# Designing a nanobody against a bacterial plasmid stabilization protein

Target, a bacterial plasmid stabilization protein: MARIYWTSEASGQLAELDGRSQQAIRRRVDILADSPYAGVALKRDWEGFRKLSAAPLPWVIIYTVRDPETVIIGYLRHARSRWESR

Starting nanobody binder, numbered sequentially along the chain: QVQLVESGGGLVQAGGSLRLSCAASGIDISDYFMAWYRQDPGKQRALVARIISPDYNIYDDSVKGRFTISRDNAKNTVHLQMNSLKPEDTAVYYCNAFNAATEKSYWGQGTQVTVSS

Here is the predicted structure of the unmutated complex.
């Protein structure tokens, strides 16, 4: 079961969201404790990161698996930004 | 105009050390995920190390415990301390600055590291 660490950047982004969004994102992140690799591995300029959708909310959790017992939540992105929709 | 300039590469014997430096201009590196990549002849660039936050960096498994990535935001520089070098570490090393919000990425010209047995 992996421990979840939040970077100061990701924590700050979360705190700026409304309470409903915060709760939904935290709930989605919690699945990474049992399933660290549930998200999709990213490539190219995003290499080293994975993404996990917080659907139906329009948020994407950008994280990395440091080791099988450690997950680092690095960044939050709005799902409808052009960086993912290409 | 954005520029990343790598330095510190060269020829070194196996077991030796090198310190690569990346001097950035035209951007503030604190707004970027800073990384070092390597490129072998005929292959795509591969991640070596990336700074995730002040407290966490990721490393390719082959360099864990031997390489250390660091940044100095005041000097706008990033470093890669490369210890216990092996012949398989021979490659061109590139500095990368990546802004996750815009997906804008900048690359340096690369610096050659050659490790002789």
């Amino acid at each position: 079961m992996a421990r979840i660490y939040w970077t100061s950047e990701a924590s700050g982004q979360l705190a700026e969201l409304d309470g409903r969004s915060q709760q939904a994102i935290r709930r989605r992140v919690d699945i990474l404790a049992d399933s660290p690799y549930a998200g999709v591995a990213l490539k190219r300029d995003w290499e080293g990161f994975r993404k996990l959708s917080a659907a139906p909310l329009p948020w994407v959790i950008i994280y990395t698996v440091r080791d099988p017992e450690t997950v680092i939540i690095g960044y939050l992105r709005h799902a409808r930004s052009r960086w993912e929709s290409r | 105009q954005v520029q990343l300039v790598e330095s510190g590469g060269g020829l070194v014997q196996a077991g030796g050390s090198l310190r690569l430096s990346c001097a950035a201009s035209g951007i503030d590196i604190s707004d970027y995920f800073m990384a070092w990549y390597r490129q072998d002849p005929g292959k795509q660039r591969a991640l070596v190390a990336r700074i995730i936050s002040p407290d966490y960096n990721i490393y390719d498994d082959s360099v864990k415990g031997r390489f250390t990535i660091s940044r100095d935001n005041a000097k706008n520089t990033v470093h890669l301390q490369m210890n216990s070098l092996k012949p398989e570490d021979t490659a061109v090393y590139y500095c990368n600055a990546f802004n996750a919000a815009t997906e804008k990425s900048y690359w340096g010209q690369g610096t050659q590291v050659t490790v002789s047995s």

All structures and outcomes here are computed predictions, not laboratory measurements.

## Trial 1: alanine 101 to glutamine

Q: What does this mutation do in the binder's CDR3 loop?

A: Predicted binding is about the same, so the starting design stays. Ala101 only grazes the target's Tyr75, whereas the longer, polar Gln101 packs against it and forms a hydrogen bond. That extra contact apparently adds little.

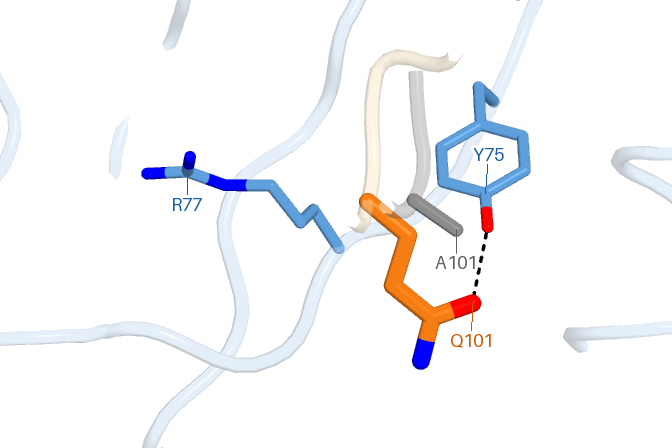
Alanine 101 to glutamine near target Tyr75 and Arg77, with the old side chain gray, the new one orange and target residues blue. Each close-up shows one of several predicted models, with close polar atoms joined by dashes; the description keeps to bonds found in a majority of the models.

## Trial 2: arginine 50 to lysine, phenylalanine 98 to valine

Q: How do these mutations in CDR2 and CDR3 fare?

A: The design ranks worse and is dropped. Arg50 hydrogen-bonded to the target backbone at Asp45 and Glu47 and lay against Phe49, while Phe98 covered target Asp45 and Trp46. No reliable pose emerges. Lysine lacks arginine's broad hydrogen-bonding head and valine is short, so either could be responsible.

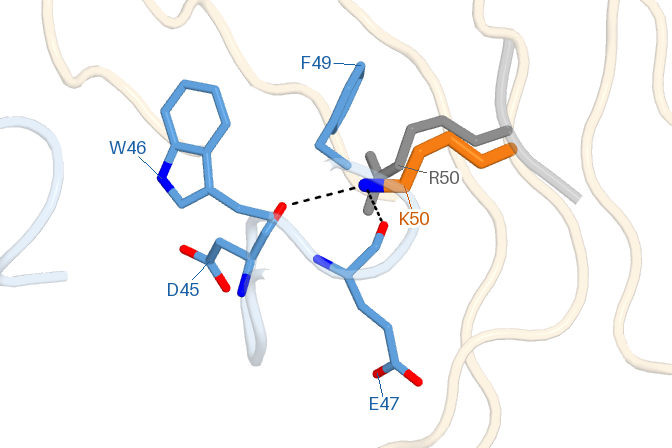
Arginine 50 to lysine, with target Asp45, Glu47 and Phe49.

## Trial 3: alanine 100 to proline, alanine 101 to glutamate

Q: What happens when these CDR3 neighbors change together?

A: The pair is predicted to bind better and becomes the best design so far. Pro100 keeps alanine's packing on target Trp46 and Tyr75 and adds a backbone hydrogen bond to Arg77. Glu101 hydrogen-bonds to Tyr75, much as glutamine did without benefit. Proline may help by stiffening the loop, though this trial cannot separate the mutations.

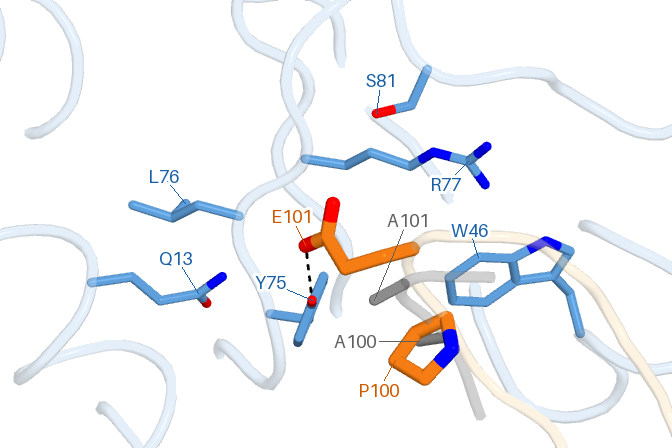
Alanine 100 to proline and alanine 101 to glutamate, with target Trp46, Tyr75 and Arg77.

## Trial 4: isoleucine 58 to leucine, glutamate 103 to glutamine

Q: How do these CDR2 and CDR3 mutations compare with the best design so far?

A: They bring a large predicted loss and are discarded. Ile58 rested on target Gly48, Phe49 and Thr64. Glu103 hydrogen-bonded to target Trp46 and formed a salt bridge with Arg77. The new pose is uncertain, but glutamine's lack of charge and leucine's different branching are both plausible causes.

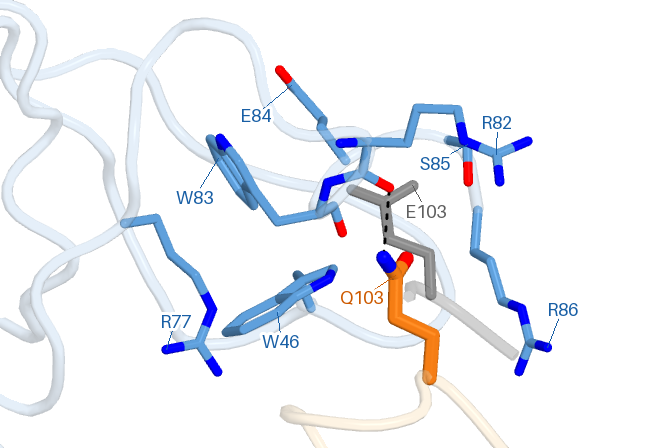
Glutamate 103 to glutamine, with target Trp46 and Arg77.

## Trial 5: glutamate 103 to glycine

Q: What does this CDR3 mutation do alone?

A: The design is predicted to bind far more weakly, so Glu103 stays. No dependable pose is found. Like glutamine, glycine cannot form the salt bridge with target Arg77, suggesting that the charge matters, although glycine also gives up side-chain packing.

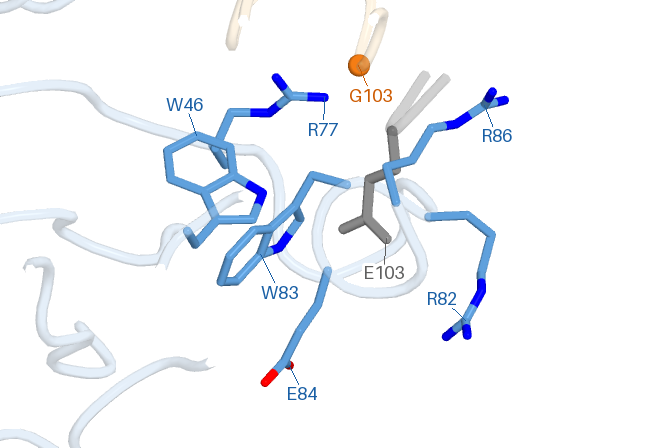
Glutamate 103 to glycine, with target Trp46 and Arg77.

## Trial 6: proline 100 to glycine

Q: How does glycine fare at this CDR3 position?

A: It ranks far worse, and Pro100 is kept. Gly100 hardly reaches target Trp46, Tyr75 or Arg77, and the binder's Ile52 and Asp55 also lose contacts. Proline's ring probably both fills space against the aromatic residues and steadies the loop.

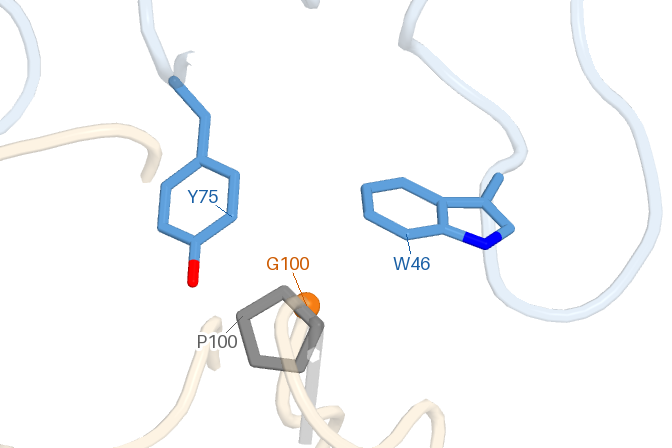
Proline 100 to glycine, with target Trp46 and Tyr75.

## Trial 7: tyrosine 56 to phenylalanine, glutamate 101 to alanine

Q: What follows from these mutations in CDR2 and CDR3?

A: The result is a predicted gain, and both are carried forward. Tyr56 packed on target Ile72, and Phe56 reaches Tyr5 too. Ala101 gives up the hydrogen bond to target Tyr75, which again looks dispensable. Shedding the hydroxyl may suit the hydrophobic patch around Ile72, but neither mutation is tested alone.

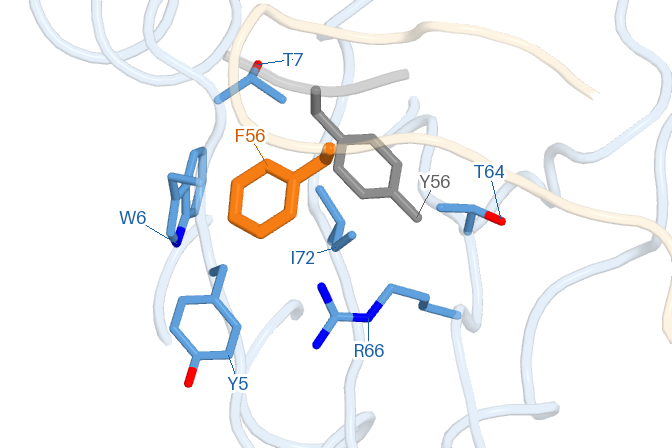
Tyrosine 56 to phenylalanine, with target Tyr5 and Ile72.

## Trial 8: phenylalanine 33 to tryptophan, glutamate 103 to serine

Q: How does the binder respond to these CDR1 and CDR3 mutations?

A: It is predicted to bind much worse, so both are rejected. Phe33 packed on target Phe49, and the larger Trp33 also reaches Trp46 and hydrogen-bonds to Tyr75. Ser103, however, loses the packing on Trp46 and the salt bridge with target Arg77. This fits the earlier results at 103 and leaves tryptophan's own effect unknown.

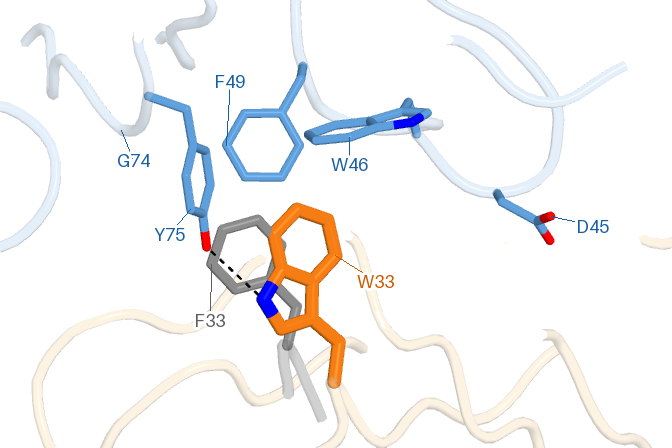
Phenylalanine 33 to tryptophan, with target Trp46, Phe49 and Tyr75.

## Trial 9: serine 53 to lysine, proline 100 to leucine

Q: What do these CDR2 and CDR3 replacements do?

A: The design ranks far worse and is set aside. Ser53 sat against target Thr7, and Pro100 against Trp46 and Tyr75. Without a trustworthy pose, the cause is open: lysine may be too long, or leucine, like glycine, may lack the rigidity of proline.

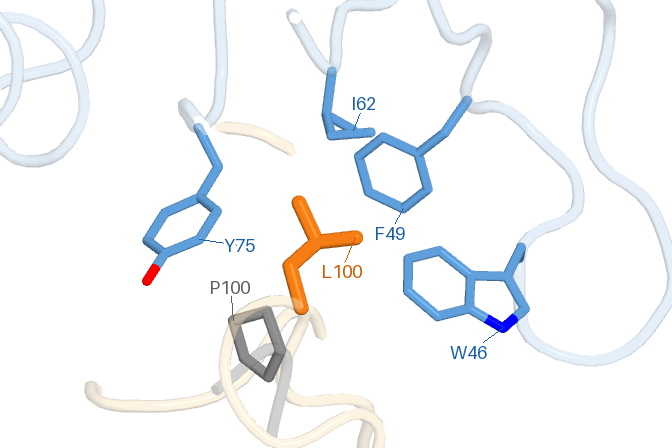
Proline 100 to leucine, with target Trp46 and Tyr75.

## Trial 10: phenylalanine 33 to leucine, serine 53 to glutamine

Q: How do these CDR1 and CDR2 mutations turn out?

A: Binding is predicted to be weaker, and neither is kept. Leu33 still packs on target Phe49, but Gln53 only brushes Thr7. The binder's Arg50, Ile52 and Phe56 lose packing on target Phe49, Ile72 and Tyr5, respectively. New contacts with target Thr64 and Arg66 apparently do not compensate.

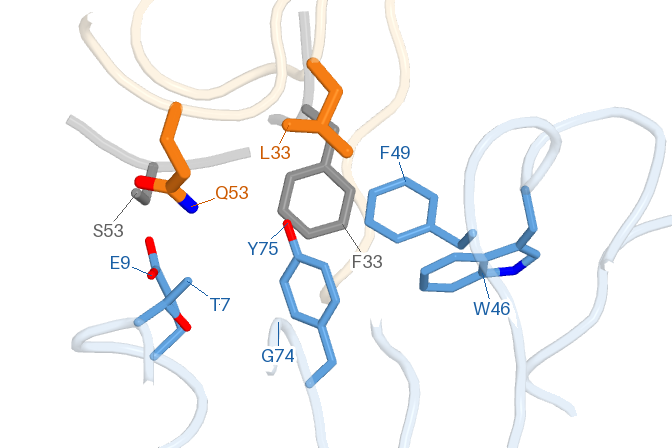
Phenylalanine 33 to leucine and serine 53 to glutamine, with target Thr7 and Phe49.

## Trial 11: phenylalanine 33 to threonine, serine 105 to leucine

Q: What is the effect of this CDR1 and CDR3 pair?

A: A large predicted loss rules it out. Thr33 still touches target Phe49, while Leu105 meets target Asp45 without serine's hydrogen bond. The binder shifts, losing contacts with target Thr7 and Ile72. A hydrophobic side chain against aspartate is a plausible cost, as is the missing ring at 33.

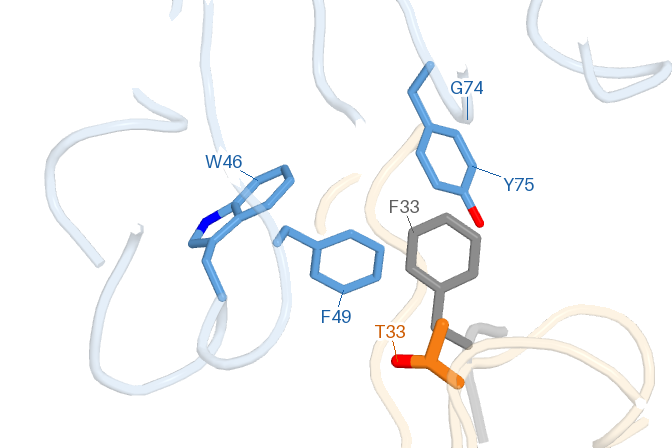
Phenylalanine 33 to threonine, with target Trp46 and Phe49.

## Trial 12: phenylalanine 33 to asparagine, phenylalanine 98 to tryptophan

Q: What happens when these CDR1 and CDR3 rings are replaced?

A: The design is predicted to bind far more weakly and is dropped. Asn33 trades packing on target Phe49 for a hydrogen bond to Tyr75. Trp98 reaches Phe49 as well as Asp45 and Trp46. Yet the binder's Tyr37, Glu103 and Ser105 lose their bonds to target Arg44, Arg77 and Asp45, perhaps because tryptophan crowds the site.

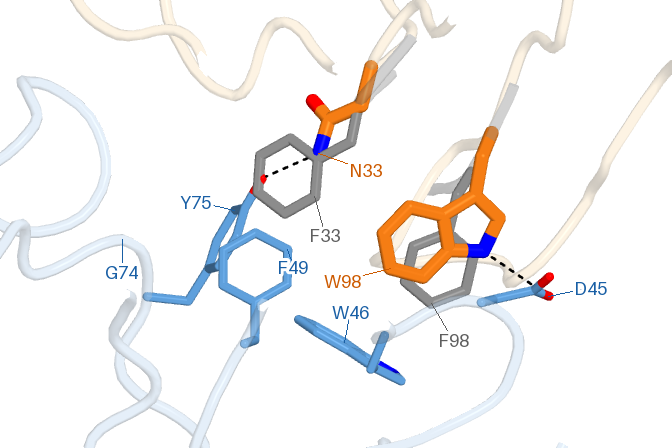
Phenylalanine 33 to asparagine and phenylalanine 98 to tryptophan, with target Asp45, Trp46, Phe49 and Tyr75.

## Trial 13: phenylalanine 33 to valine, isoleucine 52 to phenylalanine

Q: How does moving a ring from CDR1 to CDR2 fare?

A: It ranks far worse, leaving the best design so far unchanged. Phe33 and Ile52 both packed on target Phe49, with Ile52 also touching Ile72. No credible pose results. Hydrophobicity alone seems insufficient here, and shape probably matters too.

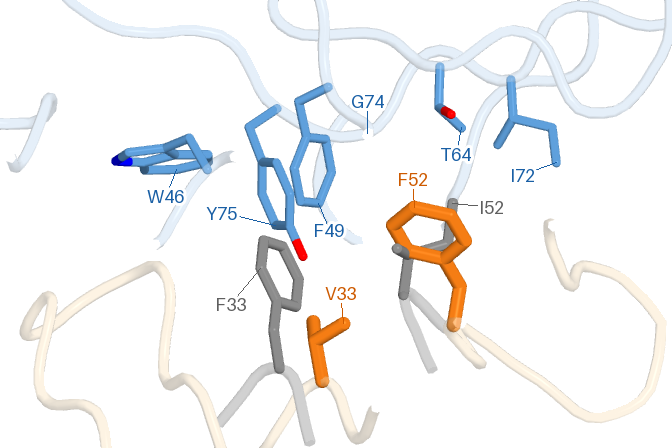
Phenylalanine 33 to valine and isoleucine 52 to phenylalanine, with target Phe49 and Ile72.

## Trial 14: phenylalanine 98 to leucine

Q: What does leucine do at this CDR3 position?

A: The binder is predicted to bind more tightly, and Leu98 is adopted. It keeps the packing on target Trp46 but no longer presses on Asp45. The binder's framework Tyr37 gains a hydrogen bond to the Asp45 backbone and packs on target Glu47. The smaller side chain may let this target loop settle closer.

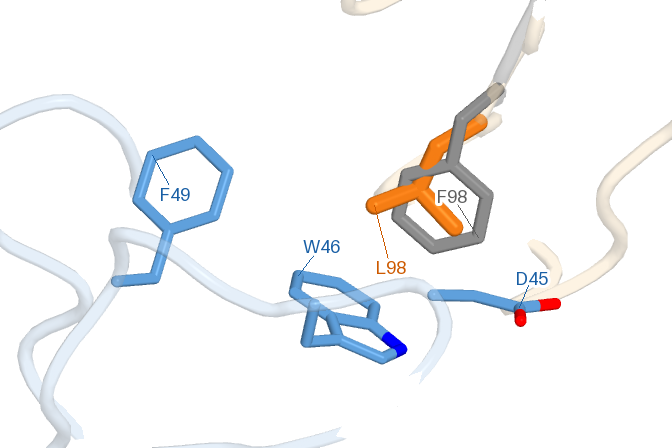
Phenylalanine 98 to leucine, with target Asp45 and Trp46.

## Trial 15: threonine 102 to serine, serine 105 to aspartate

Q: How do these CDR3 mutations perform?

A: They rank far worse and are not kept. Thr102 scarcely touched target Arg77, whereas Ser105 hydrogen-bonded to target Asp45. The new pose is unresolved, but repulsion between Asp105 and Asp45 is a reasonable suspect.

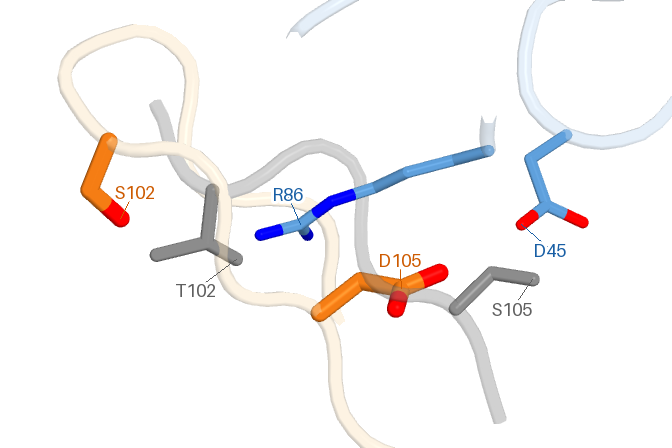
Threonine 102 to serine and serine 105 to aspartate, with target Asp45 and Arg86.

## Trial 16: asparagine 57 to histidine, leucine 98 to phenylalanine

Q: What comes of these mutations in CDR2 and CDR3?

A: The outcome is a large predicted loss, so Asn57 and Leu98 stay. His57, like asparagine, only skims target Arg66. Phe98 again presses on target Asp45, and the binder's Tyr37 loses its contacts with Asp45 and Glu47. This mirrors trial 14, though histidine may also contribute.

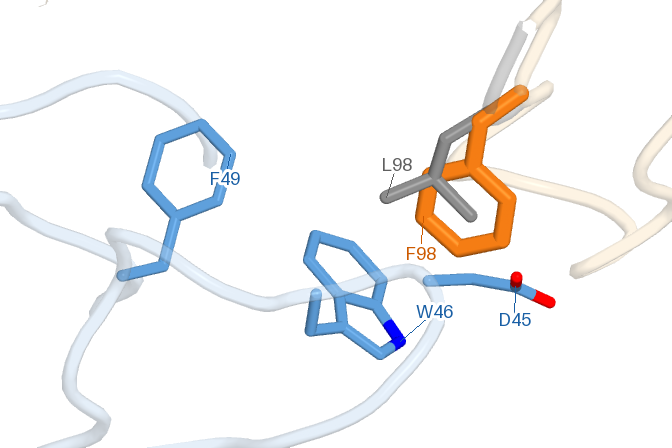
Leucine 98 to phenylalanine, with target Asp45 and Trp46.

## The final design

The best design overall comes from trial 14. It carries tyrosine 56 to phenylalanine, phenylalanine 98 to leucine and alanine 100 to proline, and ranks far better than the start, with a confidently modelled interface.

Final sequence: QVQLVESGGGLVQAGGSLRLSCAASGIDISDYFMAWYRQDPGKQRALVARIISPDFNIYDDSVKGRFTISRDNAKNTVHLQMNSLKPEDTAVYYCNALNPATEKSYWGQGTQVTVSS

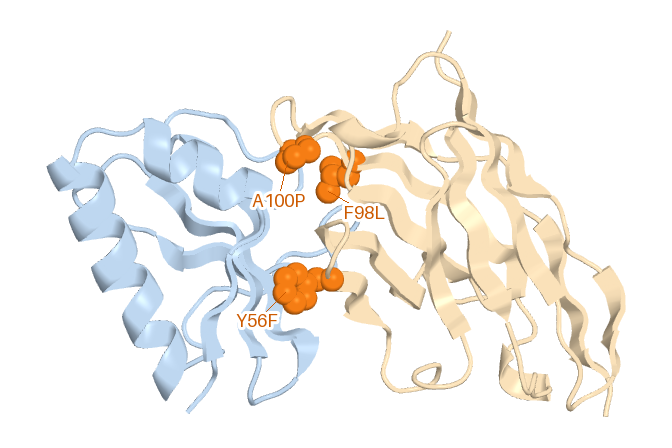
The final complex, with the target pale blue, the binder pale orange and side chains that differ from the start as orange spheres.

## What this target wants from a binder

The predictions favor well-fitted hydrophobic side chains: the binder's Phe33 and Ile52 against target Phe49, Phe56 against Tyr5 and Ile72, a medium-sized Leu98 against Trp46, and a rigid Pro100 against Trp46 and Tyr75. They also favor polar partners, with the binder's Tyr37 and Arg50 bonding to the target backbone between Arg44 and Glu47, Ser105 donating a hydrogen bond to Asp45, and a negative Glu103 facing Arg77. Alanine suffices at binder position 101.

They disfavor glycine at binder positions 100 and 103, and an aromatic ring at 98. Less certainly, since these mutations come only in pairs, they argue against other neutral residues at 103, replacing Phe33 or Arg50, long side chains at 53, and hydrophobic or acidic ones at 105.